Client: The target is a DUF1018 domain-containing protein from Fusobacterium, possibly just one domain of it. What is its binding site like?

Consultant: It is mostly helical, with aromatic and aliphatic side chains lying among charged glutamates and lysines.

Client: Here is the target sequence: MEKIKNGQIKYIHILKNKLNLKDEDYRNLLESKFNKKTSKDLSSKQAEILIKILERLIDNYATEKQKNKLNSLYRKVYKEKDKKEFIEEYLGKGKTENNMNIQECSKLIYILEEIVEWQEKKFGGNNE

And here is the starting design, a 64-residue minibinder: SEEERRKRKMRRILKFFLKVFVNQVEEILEAIESGSKSDSEIAEAAREAIALYRAIVEDELALN

Co-folded model of the target and the binder:
């Protein structure tokens, strides 16, 4: 069984940083998928699987452009800056802008766009 | 069961849209109190808020 390679360790670190995974969530992923406590204990094949998992997660997470748009729309609709309750009420407990996927963020953006359109037509309309 | 999960999700989504609608009603009430909009403008804003709520909720219910 071939052990994890140094290049795989470095790449996993890069992916983990891009995902902004908490150490607890990362350790839970390793334990649940591989029954390991640290990535250094993975085989090279297990590291390939982990890399695929992390790459898929990155591809599925809402983009920075989407999160910026969500924030901008939210501020137009609501006066408060904290959107945590808004996100959790629609997407479910534990969902955040950092763990929502592309489709989930697109739905929130759509909802907020409809509200903003209503506001602008009826209350912000002619010049403000 | 799957049906119970579907009903729980449906209730959560309905509560979410009710909260969105309440915020729209609050904006309408502020316009009434300030006198910034005519009665017909208020009625049309209310009708369109109800239409938005209905359209989005019905789409979510149809997808469940």
């Amino acid at each position: 069984m071939e052990k994890i390679k140094n290049g795989q360790i470095k790449y996993i670190h890069i992916l983990k940083n891009k995902l902004n995974l908490k150490d607890e969530d990362y350790r839970n992923l390793l334990e649940s998928k591989f029954n390991k406590k640290t990535s250094k204990d993975l085989s090279s094949k297990q590291a390939e699987i982990l890399i695929k998992i992390l790459e898929r997660l990155i591809d599925n997470y809402a983009t920075e452009k989407q999160k910026n748009k969500l924030n901008s729309l939210y501020r137009k609709v609501y006066k408060e800056k904290d959107k945590k309750e808004f996100i959790e009420e629609y997407l479910g407990k534990g969902k955040t802008e950092n763990n929502m996927n592309i489709q989930e963020c697109s739905k929130l953006i759509y909802i907020l766009e409809e509200i903003v359109e209503w506001q602008e037509k009826k209350f912000g309309g002619n010049n403000e | 069961s799957e049906e119970e999960r579907r009903k729980r999700k449906m209730r959560r989504i309905l509560k979410f849209f009710l909260k969105v609608f309440v915020n729209q009603v609050e904006e309408i009430l502020e316009a009434i109190e300030s006198g910034s909009k005519s009665d017909s403008e208020i009625a049309e804003a209310a009708r369109e808020a109800i239409a938005l709520y209905r359209a989005i909720v019905e789409d979510e219910l149809a997808l469940n």

How are its variants judged?

Consultant: Every structure and outcome here comes from computational prediction, with no laboratory measurement behind it. Each variant is built on the best design so far, the template, and compared with it. Substitutions are always in the binder, which has two helices joined by a loop; residues numbered above 64 belong to the target.

Client: What do Asn23→Arg and Gln24→Val do together in helix 1?

Consultant: They are expected to enhance affinity, and both enter the template. Asn23 touches target Tyr78, whereas the longer arginine also reaches Val77 and hydrogen-bonds to its backbone. Val24 keeps glutamine's contact with target Trp118, offering the ring a nonpolar neighbour. Elsewhere, binder Lys15, Phe16 and Leu52 gain contacts with Glu89, Leu108 and Trp118, respectively. Either substitution could account for the gain.

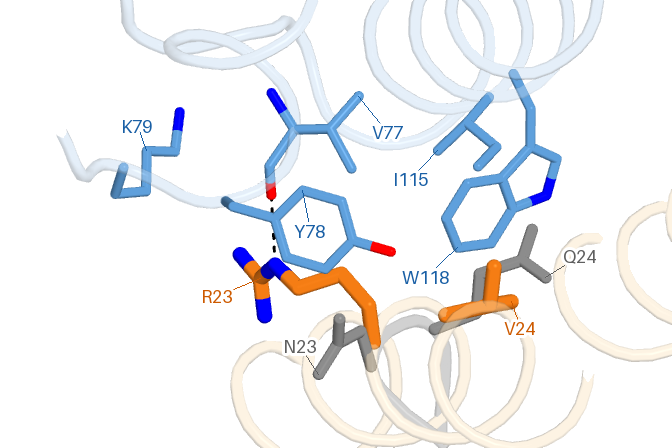
Asn23→Arg and Gln24→Val near target Val77, Tyr78 and Trp118, with old side chains gray, new ones orange and target residues blue. These views use one predicted model apiece and draw its polar contacts as dashes; the discussion ignores those that don't recur across predictions.

Client: How about Asp59→Leu with Leu63→Tyr, near the end of helix 2?

Consultant: That variant ranks far worse. In the template, Asp59 hydrogen-bonds to target Tyr110, and Leu63 only grazes Lys107. Leucine cannot make that hydrogen bond, which may matter, but the variant has no reliable placement on the target, and the tyrosine could share the blame.

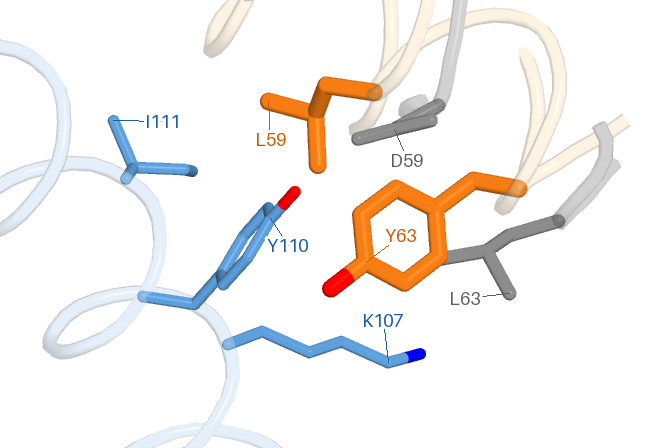
Asp59→Leu and Leu63→Tyr beside target Lys107, Tyr110 and Ile111.

Client: And Lys37→Arg, in the connecting loop?

Consultant: It is predicted to be tolerated, with no clear gain, so the template keeps lysine. Both side chains rest against target Phe123, while the hydrogen bond moves from the backbone of Lys122 to that of Phe123. Binder Val24 also picks up Ile115. This looks like an even exchange between long, positive side chains.

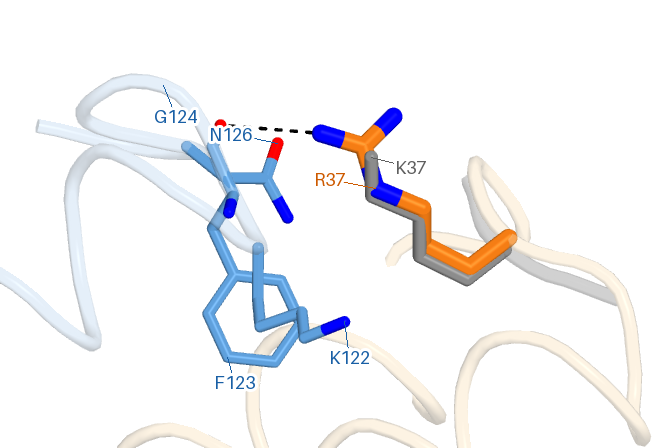
Lys37→Arg with target Lys122, Phe123 and Gly124.

Client: What happens with Phe16→Trp in helix 1?

Consultant: It gives a far poorer predicted binder. Phe16 nestles among target Phe86, Glu89, Tyr90, Leu108 and Ile111, a largely hydrophobic pocket. No dependable complex emerges with tryptophan, so it is only an inference that the larger ring fits this pocket badly.

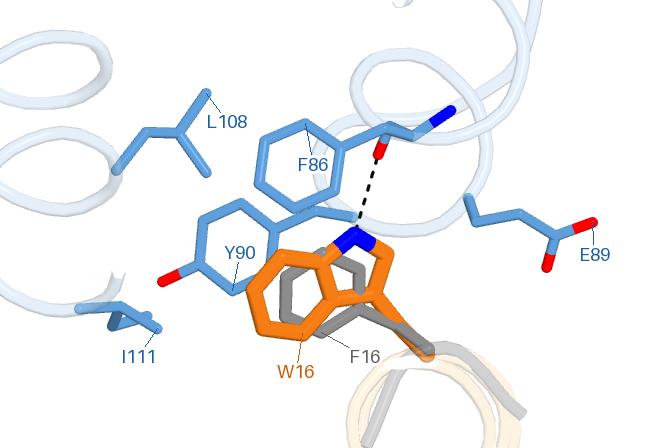
Phe16→Trp among target Phe86, Tyr90, Leu108 and Ile111.

Client: How does Arg23→Met fare, further along that helix?

Consultant: It ranks far worse. Methionine still touches target Val77 and Tyr78 and adds Ile115, but the hydrogen bond to the Val77 backbone disappears. Binder Lys15 also loses Glu89, and Phe16 loses Leu108. Extra nonpolar contact apparently cannot replace what arginine's charged, hydrogen-bonding tip provides.

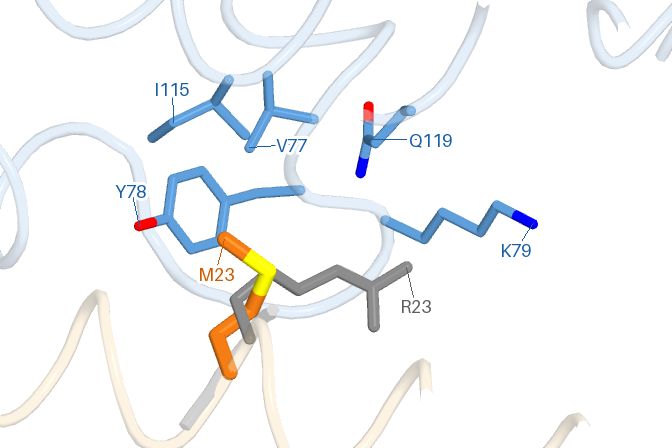
Arg23→Met near target Val77, Tyr78 and Ile115.

Client: What about Glu60→Asp in helix 2?

Consultant: This is predicted to be advantageous, and Asp60 is carried forward. Both acids lie against target Tyr90 and hydrogen-bond to it, so the contacts do not explain the gain. Aspartate is one methylene shorter and might hold the same bond with less flexibility to give up.

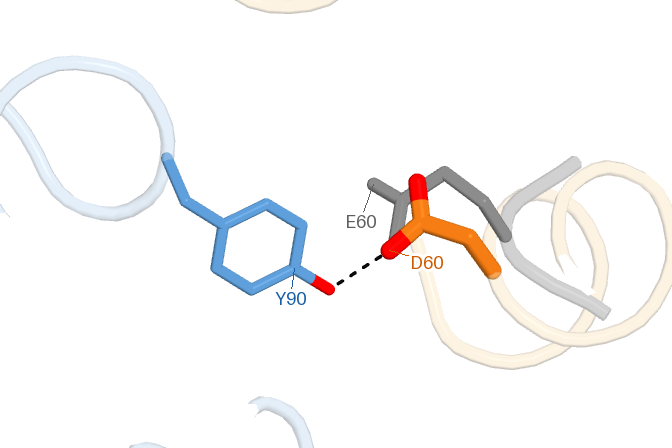
Glu60→Asp beside target Tyr90.

Client: And Glu48→Arg, earlier in helix 2?

Consultant: It is expected to reduce affinity sharply. Glu48 forms a salt bridge with target Lys122, and arginine would put a positive charge beside that lysine. Repulsion is a plausible cause, though the variant's position on the target is too uncertain to show it.

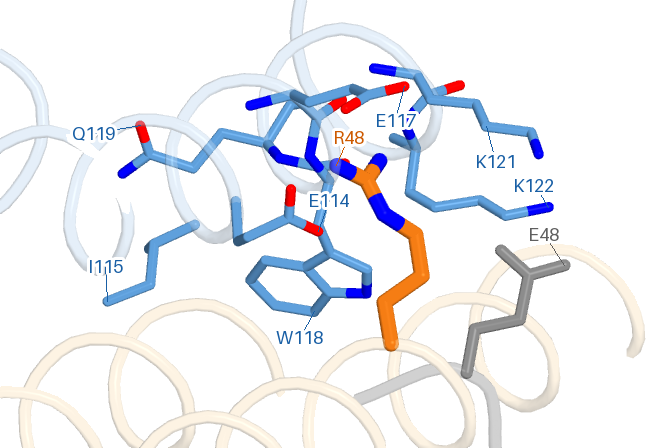
Glu48→Arg laid onto the template's pose, near target Trp118, Lys121 and Lys122.

Client: What comes of Glu3→Ile with Val24→Gln, both in helix 1?

Consultant: The pair ranks far worse. Glu3 has no lasting contact with the target, while Val24 touches Trp118, and neither replacement can be placed with confidence. Restoring a polar glutamine beside that ring may hurt, but Glu3 could matter indirectly, since acidic residues often stabilize the start of a helix.

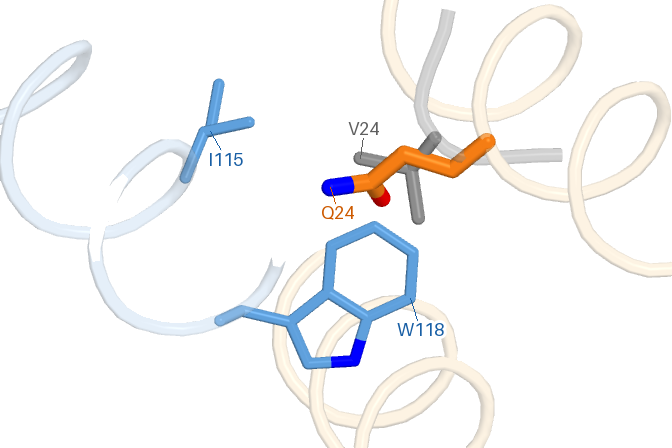
Val24→Gln superimposed on the template's pose, with target Ile115 and Trp118.

Client: What does Asp60→Pro do in helix 2?

Consultant: It makes a poorer predicted binder. Aspartate's hydrogen bond to target Tyr90 is gone, and proline finds no steady partner. Binder Ile13 loses its contact with Tyr90 too. Proline lacks the backbone amide hydrogen that a helix uses, so local distortion may add to the cost.

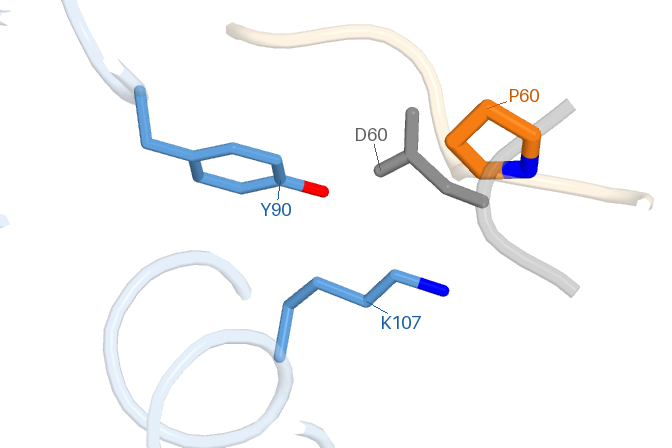
Asp60→Pro near target Tyr90 and Lys107.

Client: How about Lys19→Arg in helix 1 with Asp59→Ile in helix 2?

Consultant: Together they are predicted to be very damaging. The template has salt bridges from Lys19 to target Glu85 and Glu89, plus the Asp59 hydrogen bond to Tyr110; the variant has no trustworthy bound arrangement. Arginine keeps the charge, whereas isoleucine gives up the hydrogen bond. That again casts suspicion on position 59, without isolating it.

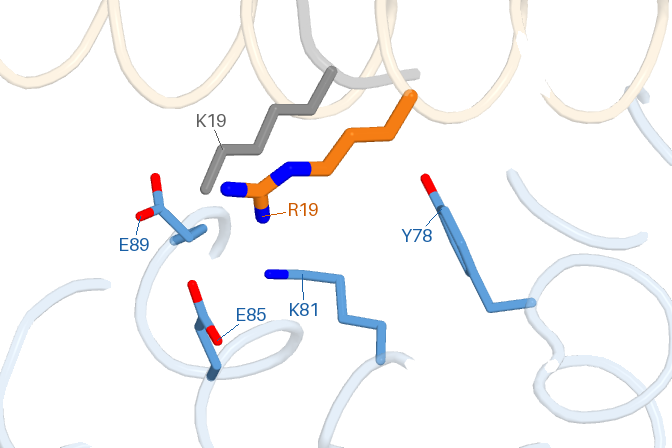
Lys19→Arg with target Tyr78, Glu85 and Glu89.

Client: And Lys15→Arg with Val24→Arg, in helix 1?

Consultant: This variant ranks far worse. Lys15 pairs with target Glu89, and Val24 sits against Trp118. Position 15 stays positive, but position 24 acquires a long, charged side chain in nonpolar surroundings. That seems the likelier problem, although the complex is unresolved and the effects cannot be separated.

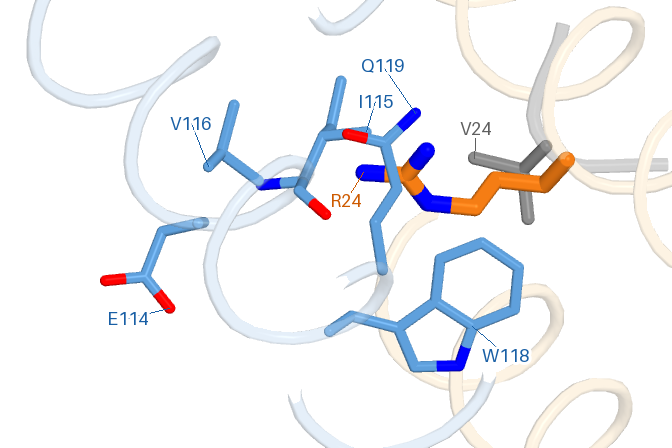
Val24→Arg overlaid on the template's pose, near target Glu114, Ile115 and Trp118.

Client: What about Glu27→Asp in helix 1 with Glu48→Asn in helix 2?

Consultant: They are expected to reduce affinity greatly. Glu27 touches target Trp118 and hydrogen-bonds to Gln119, while Glu48 pairs with Lys122. Both replacements are shorter, and asparagine is uncharged. Lost reach or lost attraction could be responsible, but there is no credible bound structure to settle which.

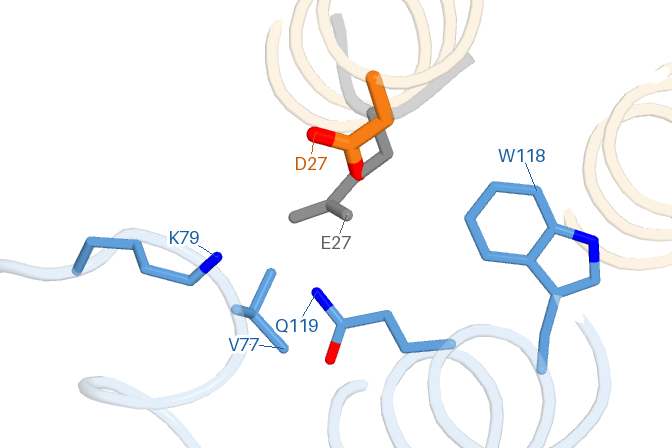
Glu27→Asp laid onto the template's pose, beside target Val77, Trp118 and Gln119.

Client: How do Phe16→Pro and Arg23→Asn fare in helix 1?

Consultant: The result is a far poorer predicted binder, with no reliable placement. Proline removes the ring from the pocket by target Phe86 and Tyr90, and may kink the helix. Asparagine returns position 23 to the residue that lacks the Val77 backbone bond in the starting design. Both could contribute.

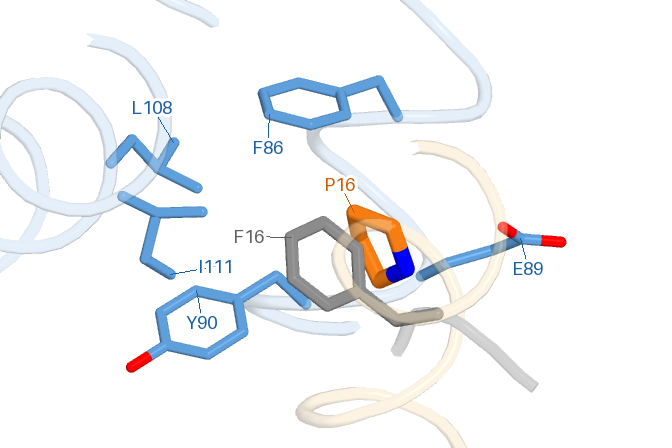
Phe16→Pro superimposed on the template's pose, among target Phe86, Tyr90 and Ile111.

Client: And Phe16→Ile by itself?

Consultant: It ranks far worse. Isoleucine is hydrophobic, but smaller than phenylalanine and branched near the backbone, and its contacts cannot be assigned. Taken with the tryptophan variant, this suggests that the pocket around target Phe86, Tyr90 and Ile111 favors the particular size and flat shape of a phenyl ring.

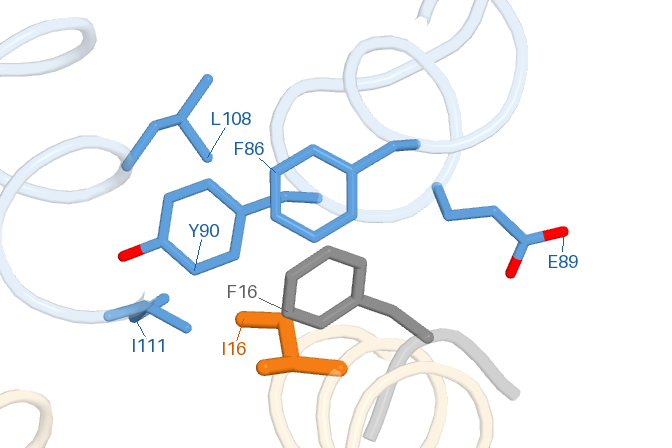
Phe16→Ile with target Phe86, Glu89, Tyr90 and Ile111.

Client: What happens with Phe16→Arg in helix 1 and Ile56→Trp in helix 2?

Consultant: That combination is predicted to be severely damaging. Arginine would bring charge into the mostly nonpolar Phe16 pocket, and tryptophan would add bulk where Ile56 meets target Ile111 and Glu114. The binding geometry is uncertain, and since other Phe16 replacements fare badly alone, this says little about position 56.

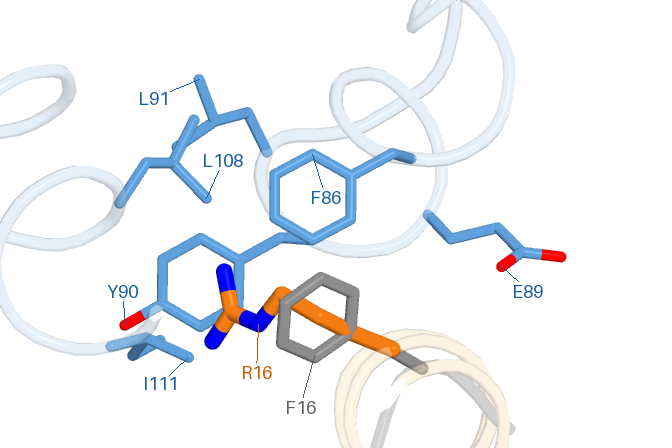
Phe16→Arg overlaid on the template's pose, near target Phe86, Tyr90 and Leu108.

Client: How about Arg12→Gly in helix 1 with Ala49→Leu in helix 2?

Consultant: It ranks far worse. Arg12 hydrogen-bonds to the backbone of target Glu89 and Tyr90 and touches Gly92, while Ala49 lies against Trp118. Glycine cannot make those side-chain bonds and tends to loosen helices; leucine may crowd the tryptophan. Without a dependable complex, both explanations remain open.

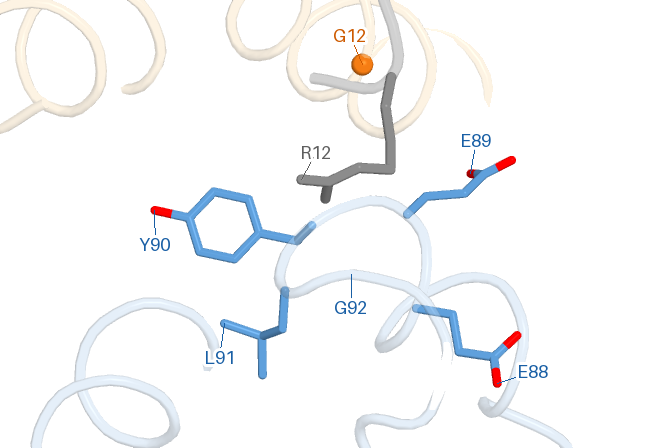
Arg12→Gly laid onto the template's pose, beside target Glu89, Tyr90 and Gly92.

Client: What comes of Glu27→Phe in helix 1 with Lys37→Arg in the loop?

Consultant: This is a better predicted binder, and both substitutions join the template. Phe27 gives up glutamate's hydrogen bond to target Gln119, but still touches Trp118 and Gln119 and now reaches Val77 and Ile115. Arg37 stays against Phe123 without lysine's bond to the Lys122 backbone, and binder Leu52 loses Ile115. Since Lys37→Arg alone is neutral on an earlier template, the ring's broader hydrophobic contact is the likelier source of the gain.

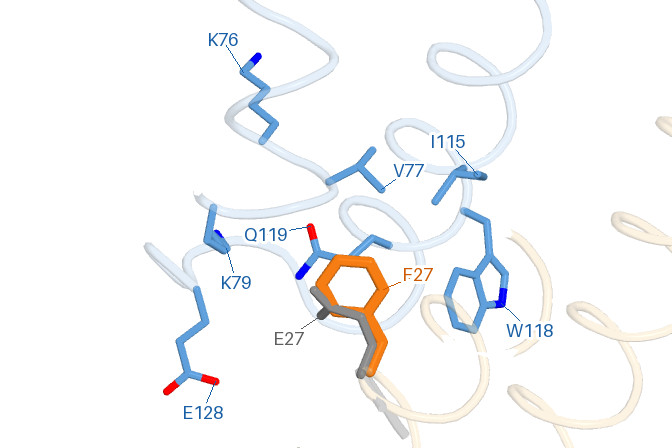
Glu27→Phe among target Val77, Ile115, Trp118 and Gln119.

Client: And Arg23→Lys in helix 1?

Consultant: It is expected to reduce affinity. Lysine keeps the charge and the contacts with target Val77 and Tyr78, but misses the Val77 backbone bond, and binder Phe16 loses Leu108. Methionine loses these as well, which suggests that arginine's reach and hydrogen bonding matter beyond charge alone.

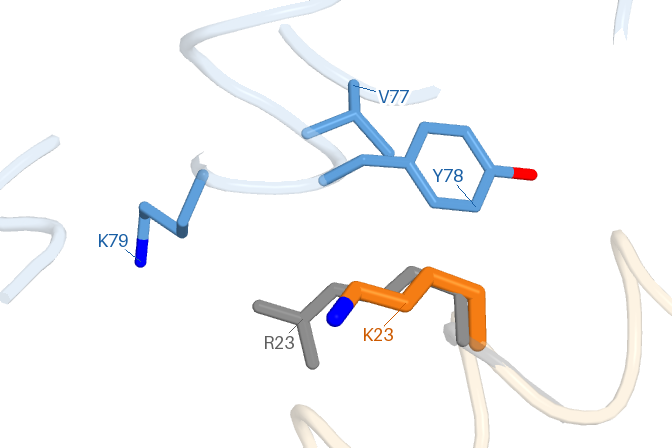
Arg23→Lys near target Val77, Tyr78 and Lys79.

Client: What does Val24→Met do at the neighbouring position?

Consultant: It ranks about the same, so valine stays. Both residues touch target Ile115 and Trp118, and binder Arg37 gains a hydrogen bond to the Phe123 backbone without clear benefit. This spot seems to accept either nonpolar shape.

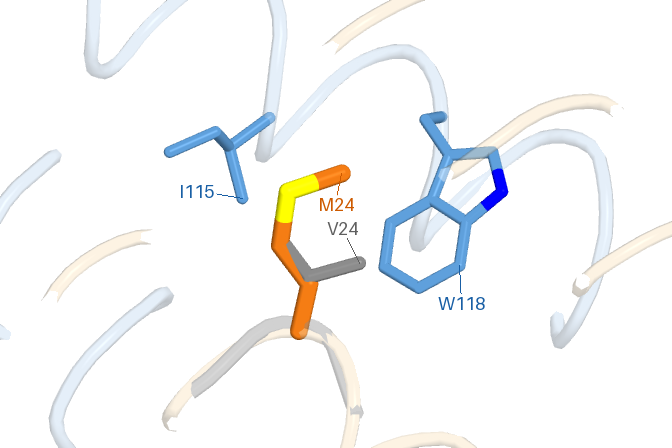
Val24→Met beside target Ile115 and Trp118.

Client: Which design is best overall?

Consultant: The one carrying Asn23→Arg, Gln24→Val, Glu27→Phe, Lys37→Arg and Glu60→Asp. It ranks far better than the start, and its interface is predicted with confidence.

Its sequence is: SEEERRKRKMRRILKFFLKVFVRVVEFILEAIESGSRSDSEIAEAAREAIALYRAIVEDDLALN

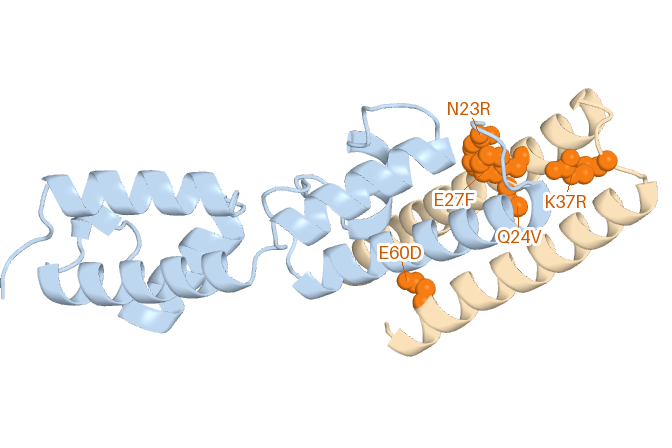
The whole final complex, with the target pale blue, the binder pale orange and side chains that differ from the start as orange spheres.

Client: So what does this target want from a binder?

Consultant: The predictions favor a hydrophobic face on helix 1. Phenylalanine at 16 suits the pocket around target Phe86, Tyr90 and Ile111. Valine or methionine at 24 and phenylalanine at 27 cover Ile115 and Trp118, while arginine at 23 reaches the Val77 backbone. In the loop, position 37 takes lysine or arginine against Phe123.

Around that face, they favor matched polar groups: glutamate at 48 by target Lys121 and Lys122, and aspartate at 60 by Tyr90. Binder Arg12, Lys15 and Lys19 face the acidic patch at Glu85 and Glu89, Asp59 bonds to Tyr110, and Ala49 and Ile56 supply nonpolar contact. These seem worth keeping, though the evidence comes only from paired substitutions.

The predictions argue against tryptophan or isoleucine at 16, methionine or lysine at 23, a positive charge at 48 and proline in the contacting helices. More tentatively, they disfavor polar residues at 24 and nonpolar ones at 59.